The target was human tyrosine-protein phosphatase non-receptor type 20 (PTPN20): IMQEFMALELKNLPGEFNSGNQPSNREKNRYRDILPYDSTRVPLGKSKDYINASYIRIVNCGEEYFYIATQGPLLSTIDDFWQMVLENNSNVIAMITREIEGGIIKCYHYWPISLKKPLELKHFRVFLENYQILQYFIIRMFQVVEKSTGTSHSVKQLQFTKWPDHGTPASADSFIKYIRYARKSHLTGPMVVHCSAGIGRTGVFLCVDVVFCAIVKNCSFNIMDIVAQMREQRSGMVQTKEQYHFCYDIVLEV

The starting binder was a 122-residue nanobody: EVQLVESGGGVVQPGGSLRLSCAASGFTVSEYELYWYRQAAGIERELIASITSGGSTNYADSVKGRFTISRDNSENTMYLQMNSLRAEDTGLYYCVKGYRSYYDETYHLDYWGQGTLVTVSS

Here is the predicted structure of the unmutated complex.
Amino acid sequence: IMQEFMALELKNLPGEFNSGNQPSNREKNRYRDILPYDSTRVPLGKSKDYINASYIRIVNCGEEYFYIATQGPLLSTIDDFWQMVLENNSNVIAMITREIEGGIIKCYHYWPISLKKPLELKHFRVFLENYQILQYFIIRMFQVVEKSTGTSHSVKQLQFTKWPDHGTPASADSFIKYIRYARKSHLTGPMVVHCSAGIGRTGVFLCVDVVFCAIVKNCSFNIMDIVAQMREQRSGMVQTKEQYHFCYDIVLEV
Amino acid sequence: EVQLVESGGGVVQPGGSLRLSCAASGFTVSEYELYWYRQAAGIERELIASITSGGSTNYADSVKGRFTISRDNSENTMYLQMNSLRAEDTGLYYCVKGYRSYYDETYHLDYWGQGTLVTVSS
Repeated sequence: IMQEFMALELKNLPGEFNSGNQPSNREKNRYRDILPYDSTRVPLGKSKDYINASYIRIVNCGEEYFYIATQGPLLSTIDDFWQMVLENNSNVIAMITREIEGGIIKCYHYWPISLKKPLELKHFRVFLENYQILQYFIIRMFQVVEKSTGTSHSVKQLQFTKWPDHGTPASADSFIKYIRYARKSHLTGPMVVHCSAGIGRTGVFLCVDVVFCAIVKNCSFNIMDIVAQMREQRSGMVQTKEQYHFCYDIVLEV
Repeated sequence: EVQLVESGGGVVQPGGSLRLSCAASGFTVSEYELYWYRQAAGIERELIASITSGGSTNYADSVKGRFTISRDNSENTMYLQMNSLRAEDTGLYYCVKGYRSYYDETYHLDYWGQGTLVTVSS
């Protein structure tokens, strides 16, 4: 496991970060050193505007699993985030972070807080239709309406609330249930998955989801290969050796 | 474009007070770590105070209990309240915007204002 992680860390991946490094786009990034590759970034609208987000396609046993990996939205990028979700027809958002951890804002509160008042954005109105608070995660159902066209889209947000400030969850069971529910909820478009930077916890989610799908289909899988594919499409996916080991730990529990 | 404009500097007697302001444009002050730095003649720039995106504050030992950093998100402005001023507080005060590096967990000082001069003399 450690040797696999070190091999992944040493691999020299070609790729450019020109769009994310443009002066006008630097303030759209939560972290200076976490940027999408130009070749896989998610464009916004016909002008192909910038958001810190990457398309991720993972192939296993002839099946393709499609995701958007992204940072936790900033206050200034909330409108862009919802535009991305709507334009890609995504119906699931997996949020693997609390809003504030260790006194640091990890993700801005980008959704409406009550059933009575929608979130009013520049181009969108987001309605909270219902929510359910479970032991390990919160389920929120949204209706997103584009103001100019009236086009609407249903989105389910699943916020995992039990990831510790340091390390990985002590119990894999809660995270397994979360991932299974997210996959079961998926209907359209790529699954949008984020934590704070969109590489660590997000990478674990994607890896384990692919493995679970492979197990259900009685197909083989290789965690090192899955992580290698992700890293070609967004730099640094599955950030730490502990997170990499946790991917194996989860699989052993299933 | 990111801009930071300091104001409120001036000449004050020892024991006096001043309030420095930093008007920000091109970014939202609540989303970033912000800093006040001071440079006295012949000395390197010195970190005086910081405020994180979550609102936690830190101060240099030389100013603890006398200086208070704050921000007003509605005006997109950061402040430094300076009380009980001493001659050693004389210097050019800079407003600075930070940018967290994910991998090395350090701050990066990307943008600096032009500075506002504070002179403490009798």

The site lay almost entirely in target loops. Helical Glu27 led into a largely polar stretch of Arg30, Tyr31, Arg32, Asp33 and Ile34. Other loops supplied Leu74, Leu75 and Ser76; Gly103, Ile104 and Ile105; and Ala197, Ile199, Gly236 and Gln239. Numbering is sequential along each chain and follows no antibody scheme. Every structure was predicted and every effect came from a model's assessment of the interface, so nothing was measured. Each round mutated the baseline, the best design up to that point.

Round 1 made p.Glu31Ser/p.Ser53Glu, and predicted affinity was essentially unchanged. The mutations removed a negative charge from the first binding loop, CDR1, and added one to CDR2. Neither this variant nor the starting nanobody could be placed reliably on the target, so there were no contacts to compare. The starting design remained the baseline.

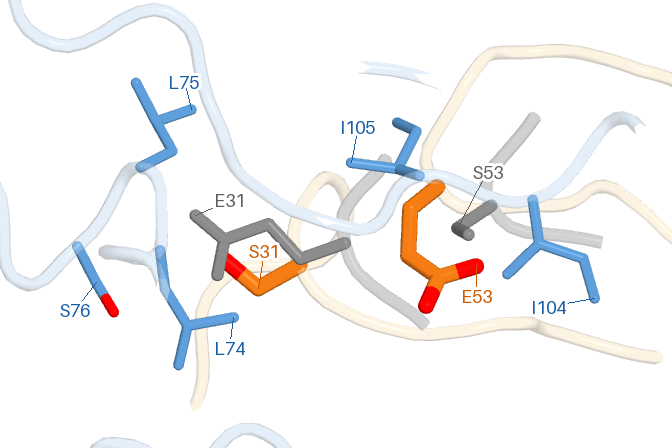
The p.Glu31Ser/p.Ser53Glu mutations, with old side chains in gray, new ones in orange, and target Leu74, Leu75, Ser76, Ile104 and Ile105 in blue. Dashes in these pictures mark polar contacts in a single prediction; the text follows the consensus of the predictions, so the two can differ.

In round 2, p.Thr106Arg was predicted to boost binding and became the baseline. The nanobody now took up a defined position, although the new CDR3 arginine made no consistent contact with the target. Its effect may have been indirect, perhaps through the shape or charge of the loop.

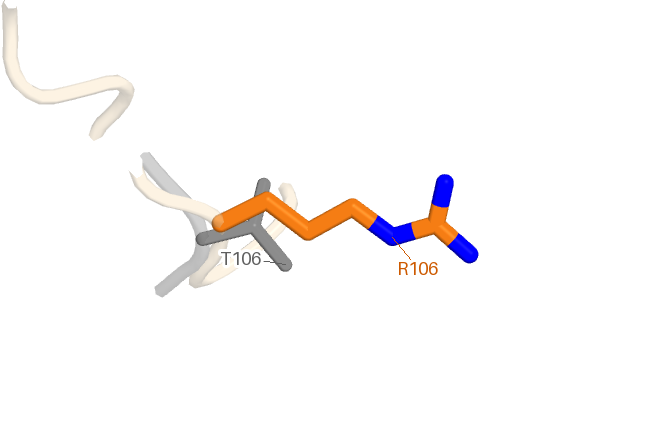
The p.Thr106Arg mutation, with no target residue near enough to be drawn.

Round 3 combined p.Ser30Leu/p.Gly98Asp/p.Tyr111His, which was predicted to be harmless but no help, and was not kept. In CDR1, Leu30 rested against target Ile105, which serine had only grazed. In CDR3, position 98 stayed out of contact, and His111 lost tyrosine's faint touch on target Glu27. Binder Thr52 gained contacts with target Gly103 and Ile104, while binder Asp110 lost its salt bridge to target Arg32, so gains and losses may have cancelled.

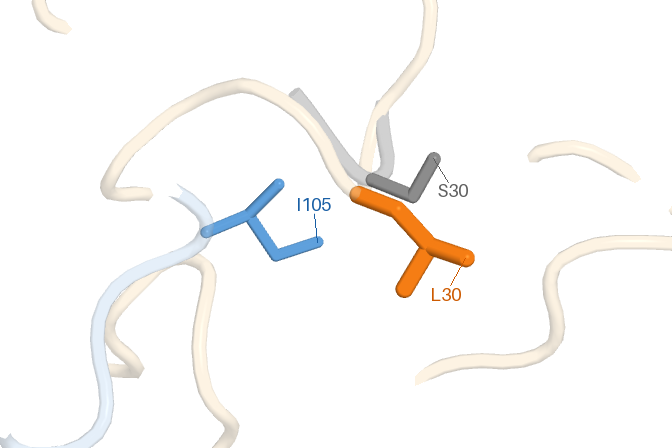
The p.Ser30Leu mutation beside target Ile105.

Round 4 tested p.Ser30Leu/p.Tyr111His, leaving predicted affinity about level and the baseline unchanged. Binder Leu30 lay against target Ile105 and Tyr108, and position 111 again let go of target Glu27. The added nonpolar contact brought no net benefit in this pairing.

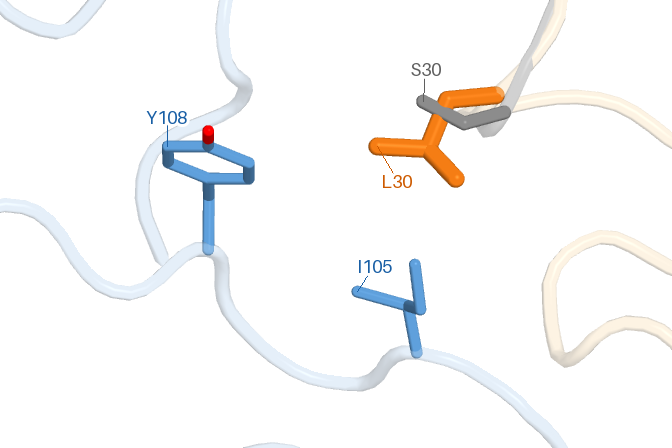
The p.Ser30Leu mutation with target Ile105 and Tyr108.

The round 5 variant, p.Glu31His/p.Thr52Phe/p.Ser53Trp, was expected to be a weaker binder and was dropped. In the baseline, binder Glu31 had lain against target Leu74 and Leu75 and hydrogen-bonded to the Leu75 backbone. Binder Ser53 had skimmed the target's Gly103 to Ile105 loop, and Thr52 had no regular partner. With three rings installed, the model no longer settled on a placement. Losing the glutamate or crowding CDR2 could each have contributed.

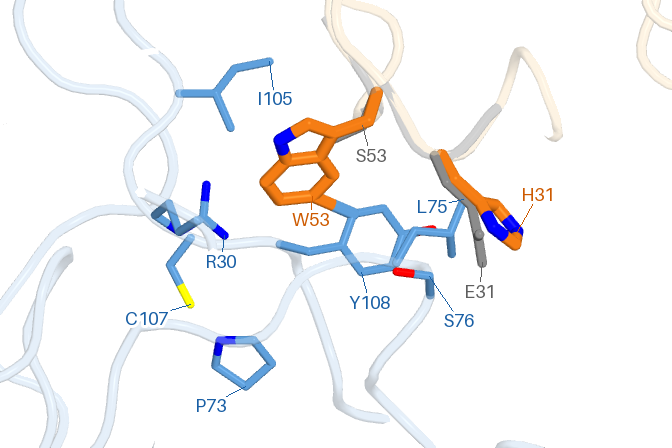
The p.Ser53Trp/p.Glu31His mutations, with the old binder overlaid on the new pose near target Arg30, Leu75, Ser76, Ile105 and Tyr108.

Round 6 introduced p.Ser30Leu/p.Glu105Ser/p.Tyr111His, and predicted affinity was higher, so all three were carried forward. Binder Leu30 only brushed target Leu75, Ile105 and Tyr108, and His111 had no lasting contact. The sole difference from round 4 was p.Glu105Ser, which pointed to that CDR3 mutation as the useful one in this background. Neither glutamate nor serine there engaged the target, so the contacts did not explain the gain.

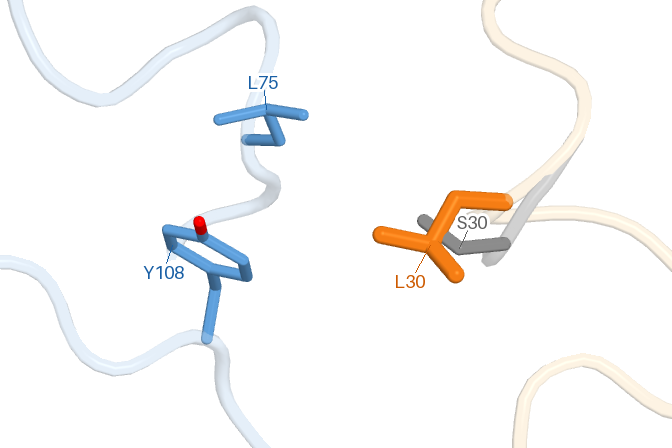
The p.Ser30Leu mutation with target Leu75 and Tyr108.

In round 7, p.Thr28Ile/p.Leu30Arg/p.Ser105Glu was predicted to diminish binding slightly and was set aside. In CDR1, Ile28 sat more fully against target Leu75 and Ser76 than threonine had, and binder Arg30 leaned on target Tyr108. The restored Glu105 remained out of contact. Undoing the serine of round 6 may have outweighed the extra packing.

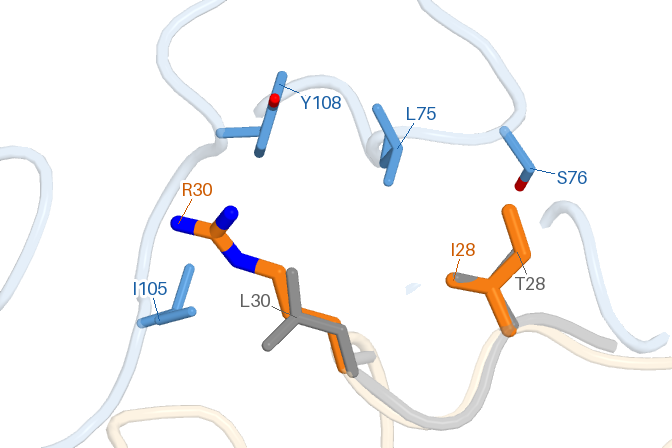
The p.Leu30Arg/p.Thr28Ile mutations with target Leu75, Ser76, Ile105 and Tyr108.

Round 8 made p.Gly26Tyr/p.Thr52Val/p.Arg100Ala/p.Ser101Arg, and predicted affinity was far lower. Binder Gly26 and Thr52 had made only glancing contacts, but Arg100 had lain against target Tyr31 and shared a backbone hydrogen bond with target Arg32, while Ser101 had hydrogen-bonded to target Asp33. The variant had no dependable placement and was discarded. Disruption of this CDR3 segment was the likeliest cause, although no mutation was tested alone.

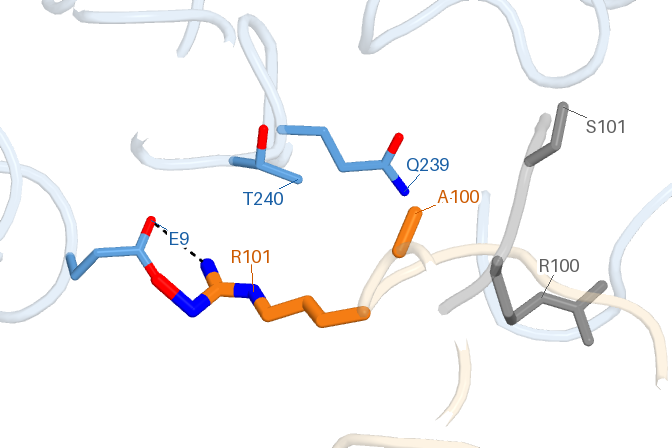
The p.Arg100Ala/p.Ser101Arg mutations, with the old binder overlaid on the new pose near target Glu9, Gln239 and Thr240.

Round 9, p.Leu30Arg/p.Ser53Tyr/p.Ser105Glu, was predicted to be slightly harmful, and the baseline held. Binder Tyr53 reached further than serine, hydrogen-bonding to target Arg30 and pressing against Ile105. The binder's own Arg30 only grazed target Leu75 and Tyr108, and Glu105 had no partner. As in round 7, new contacts failed to lift a design carrying this arginine and glutamate.

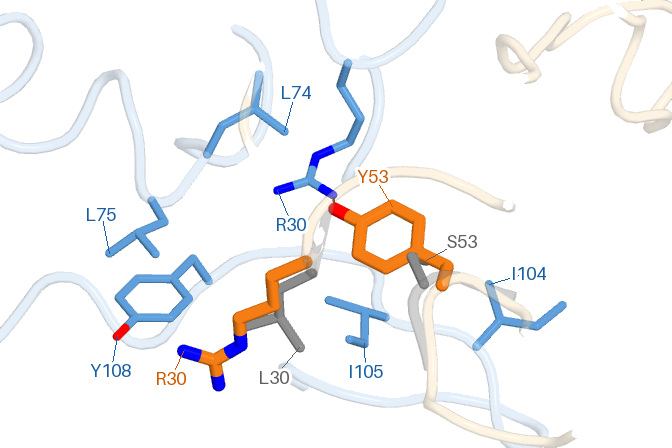
The p.Ser53Tyr/p.Leu30Arg mutations with target Arg30, Leu75, Ile105 and Tyr108.

Round 10 brought p.Leu30Tyr/p.Ser53Asp/p.Gly54Ser/p.Ser105Glu/p.Tyr107Trp, giving what was expected to be a much stronger binder and a new baseline. In CDR2, fleeting contacts became firm: Asp53 and Ser54 both settled against target Ile105, and Ser54 hydrogen-bonded to the backbone of target Gly103. Binder Arg100 gained a hydrogen bond to the target Ile105 backbone, and Lys97 lay against target Glu27, although binder Tyr32 lost a hydrogen bond to that glutamate. Binder Tyr30, Glu105 and Trp107 made no sustained contact. Short polar side chains plausibly suited a target loop offering both exposed backbone and an aliphatic surface, but the credit belonged to the five mutations together.

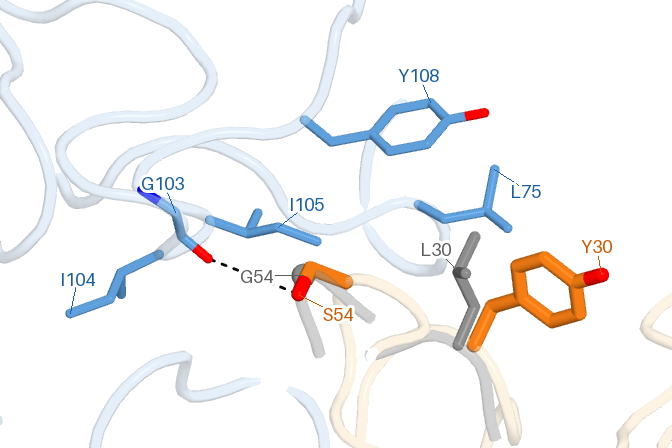
The p.Gly54Ser/p.Leu30Tyr mutations with target Leu75, Gly103, Ile104, Ile105 and Tyr108.

In round 11, p.Tyr30Leu/p.Val96Ala/p.Lys97Arg was predicted to diminish binding greatly and was rejected. At the base of CDR3, Arg97 kept lysine's salt bridge to target Glu27 but not its close packing. Binder Val2 and Phe27 also came away from Glu27. New contacts, including a hydrogen bond from the Leu30 backbone to target Tyr108, did not compensate. Position 96 touched the target in neither form, so any effect of alanine was presumably internal to the nanobody.

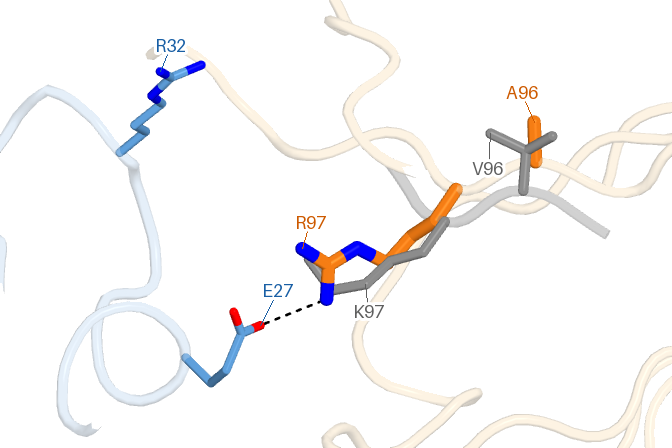
The p.Lys97Arg/p.Val96Ala mutations with target Glu27 and Arg32.

Round 12 tried p.Val29Phe/p.Tyr30Leu; predicted affinity was much lower, and the baseline stood. Position 29 stayed out of contact, and Leu30 made only light touches. Their neighbours shifted, however: binder Glu31 lost its hold on target Leu75 and Ser76 and paired with target Arg30, while binder Thr28 took over those partners. The bulky phenylalanine may have reshaped CDR1 from within.

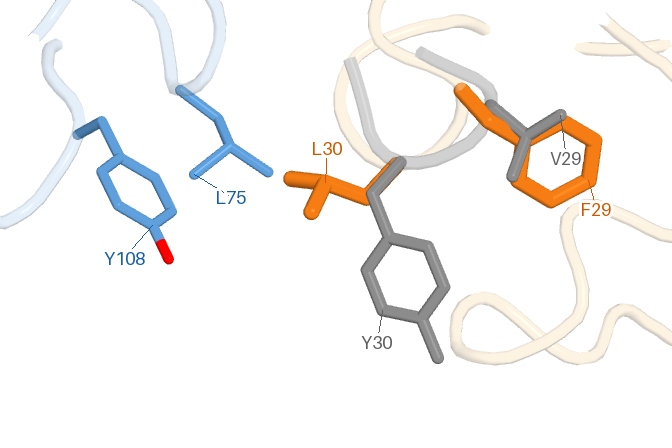
The p.Tyr30Leu/p.Val29Phe mutations with target Leu75 and Tyr108.

Round 13, p.Tyr30Arg/p.Ser101Thr, was predicted to be helpful and became the baseline. Binder Arg30 lay against target Leu75, where tyrosine had found no partner; arginine's long hydrocarbon stem can serve as a nonpolar surface. Thr101 exchanged serine's hydrogen bond to target Asp33 for packing against it, and binder Tyr103 gained contact with target Ile199. The extra methyl group may have adjusted how CDR3 sat, though the two mutations were not separated.

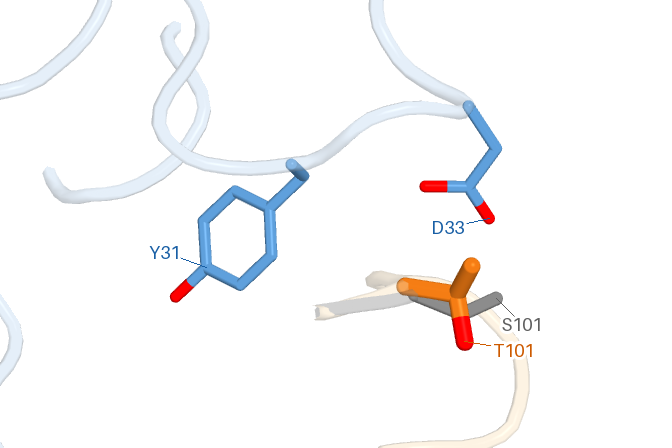
The p.Ser101Thr mutation with target Tyr31 and Asp33.

With p.Arg30Leu/p.Asp53Glu/p.Thr101Ser in round 14, predicted affinity was slightly lower, and nothing was kept. Binder Glu53 met target Ile105 much as aspartate had. Leu30 gave up the contact with target Leu75 for a backbone hydrogen bond to target Tyr108. Ser101 recovered its hydrogen bond to target Asp33, but binder Tyr103 lost target Ile199.

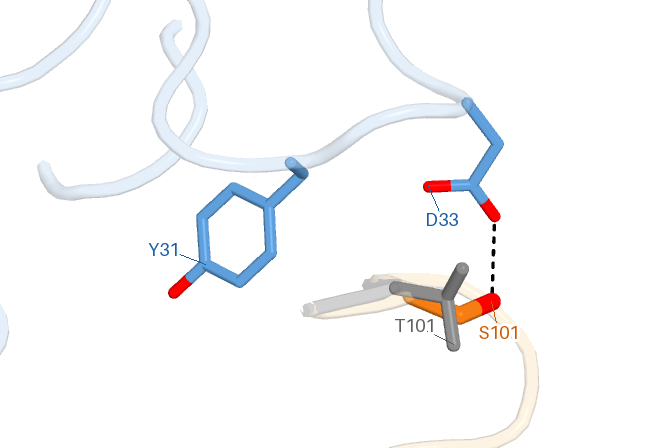
The p.Thr101Ser mutation with target Tyr31 and Asp33.

The round 15 variant, p.Arg30Leu/p.Thr52Arg/p.Thr101Ser, was expected to be a slightly weaker binder and was also dropped. Binder Arg52, like threonine, had no regular partner, and Leu30 scarcely reached target Leu75. Ser101 again bonded to target Asp33 while Tyr103 left target Ile199, suggesting that the mutations shared with round 14 caused the loss. Both rounds carried Leu30 at little cost, so leucine alone probably did not explain the steep falls in rounds 11 and 12.

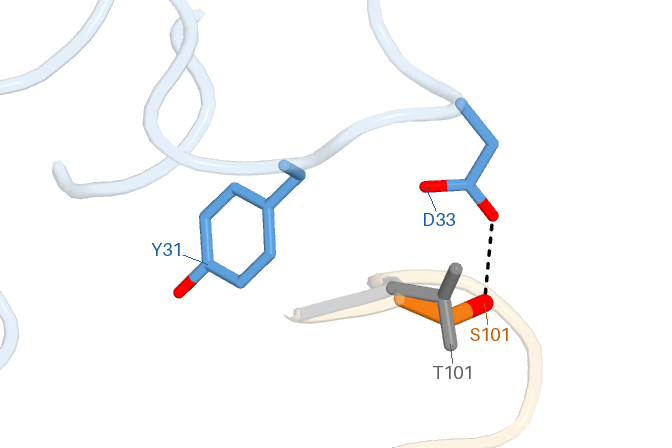
Target Tyr31 and Asp33 beside the p.Thr101Ser mutation.

Round 16 made p.Thr28Ile/p.His111Val, which was predicted to be harmless but did not displace the baseline. Binder Ile28 turned a light touch on target Leu75 and Ser76 into closer packing, and position 111 stayed clear of the target. As in round 7, more contact at position 28 came without an overall gain.

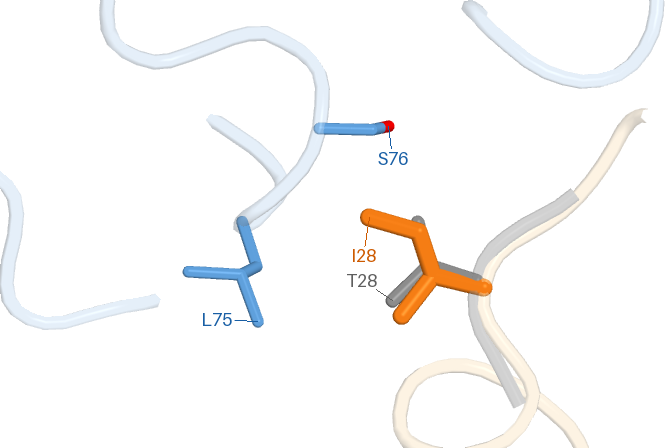
The p.Thr28Ile mutation with target Leu75 and Ser76.

In round 17, p.Arg30Leu/p.Thr101Ser/p.His108Glu was predicted to be harmful. Binder Glu108 formed a salt bridge with target Arg32, which histidine had not contacted, but binder Asp110 lost its own bridge to that residue. Ser101 met target Arg32 and Asp33, and binder Tyr99 gained contacts with target Arg26 and Asn29. Meanwhile Leu30 only brushed target Leu75, and Tyr103 again lost target Ile199. The fall exceeded those of rounds 14 and 15, suggesting that the new acid displaced a better arrangement.

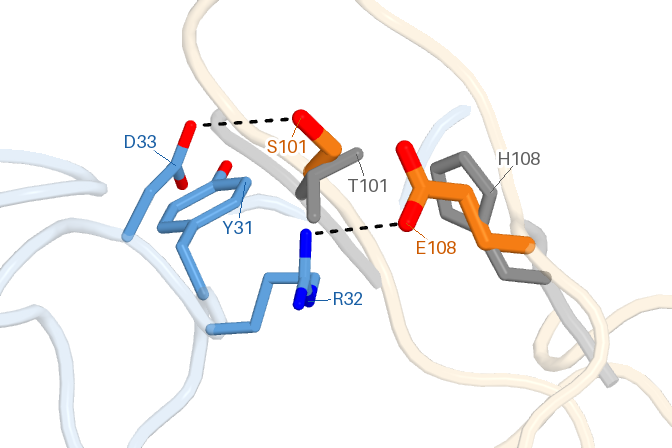
The p.Thr101Ser/p.His108Glu mutations with target Tyr31, Arg32 and Asp33.

The best design overall came from round 13 and was expected to be a far stronger binder than the starting nanobody. It carried p.Ser30Arg/p.Ser53Asp/p.Gly54Ser/p.Ser101Thr/p.Thr106Arg/p.Tyr107Trp/p.Tyr111His, and its interface was modelled with confidence.

Its sequence was: EVQLVESGGGVVQPGGSLRLSCAASGFTVREYELYWYRQAAGIERELIASITDSGSTNYADSVKGRFTISRDNSENTMYLQMNSLRAEDTGLYYCVKGYRTYYDERWHLDHWGQGTLVTVSS

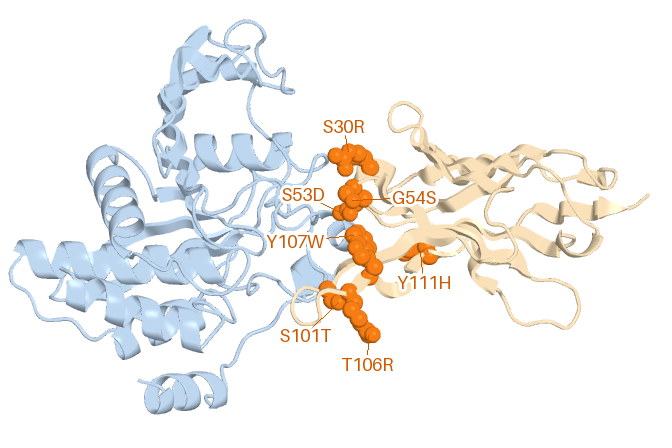
The whole final complex, with the target in pale blue, the binder in pale orange and side chains that differ from the start as orange spheres.

Against this target, the predictions favored a CDR3 laid along the target's Tyr31 to Ile34 stretch and held by backbone hydrogen bonds. Binder Arg100 covered target Tyr31 and reached the Ile105 backbone, Tyr99 lay against target Arg32, and the small, branched Thr101 met target Asp33. Two aromatic rings followed: Tyr102 nestled among target Tyr31, Ile34, Ala197, Ile199 and Gln239, hydrogen-bonding to the last, and Tyr103 covered target Ile34 and Ile199. These tyrosines were never mutated, so the case for them rested on the modelled structure. Binder Lys97 and Asp110 supplied opposite charges for target Glu27 and Arg32, with binder Val2 and Tyr32 also enclosing Glu27.

In the other loops, the predictions favored glutamate at binder position 31, bonding to target Leu75 and Ser76, and short polar residues at 53 and 54 against target Ile105. They favored arginine at binder position 30 when paired with Thr101, and at 106 despite its lack of direct contact. They disfavored combinations that put large rings at binder position 29 or across 31, 52 and 53, replaced Val96 and Lys97, stripped Arg100 while enlarging residue 101, or added a second acid for target Arg32. Extra contacts often brought no predicted benefit, particularly when existing ones were lost in exchange.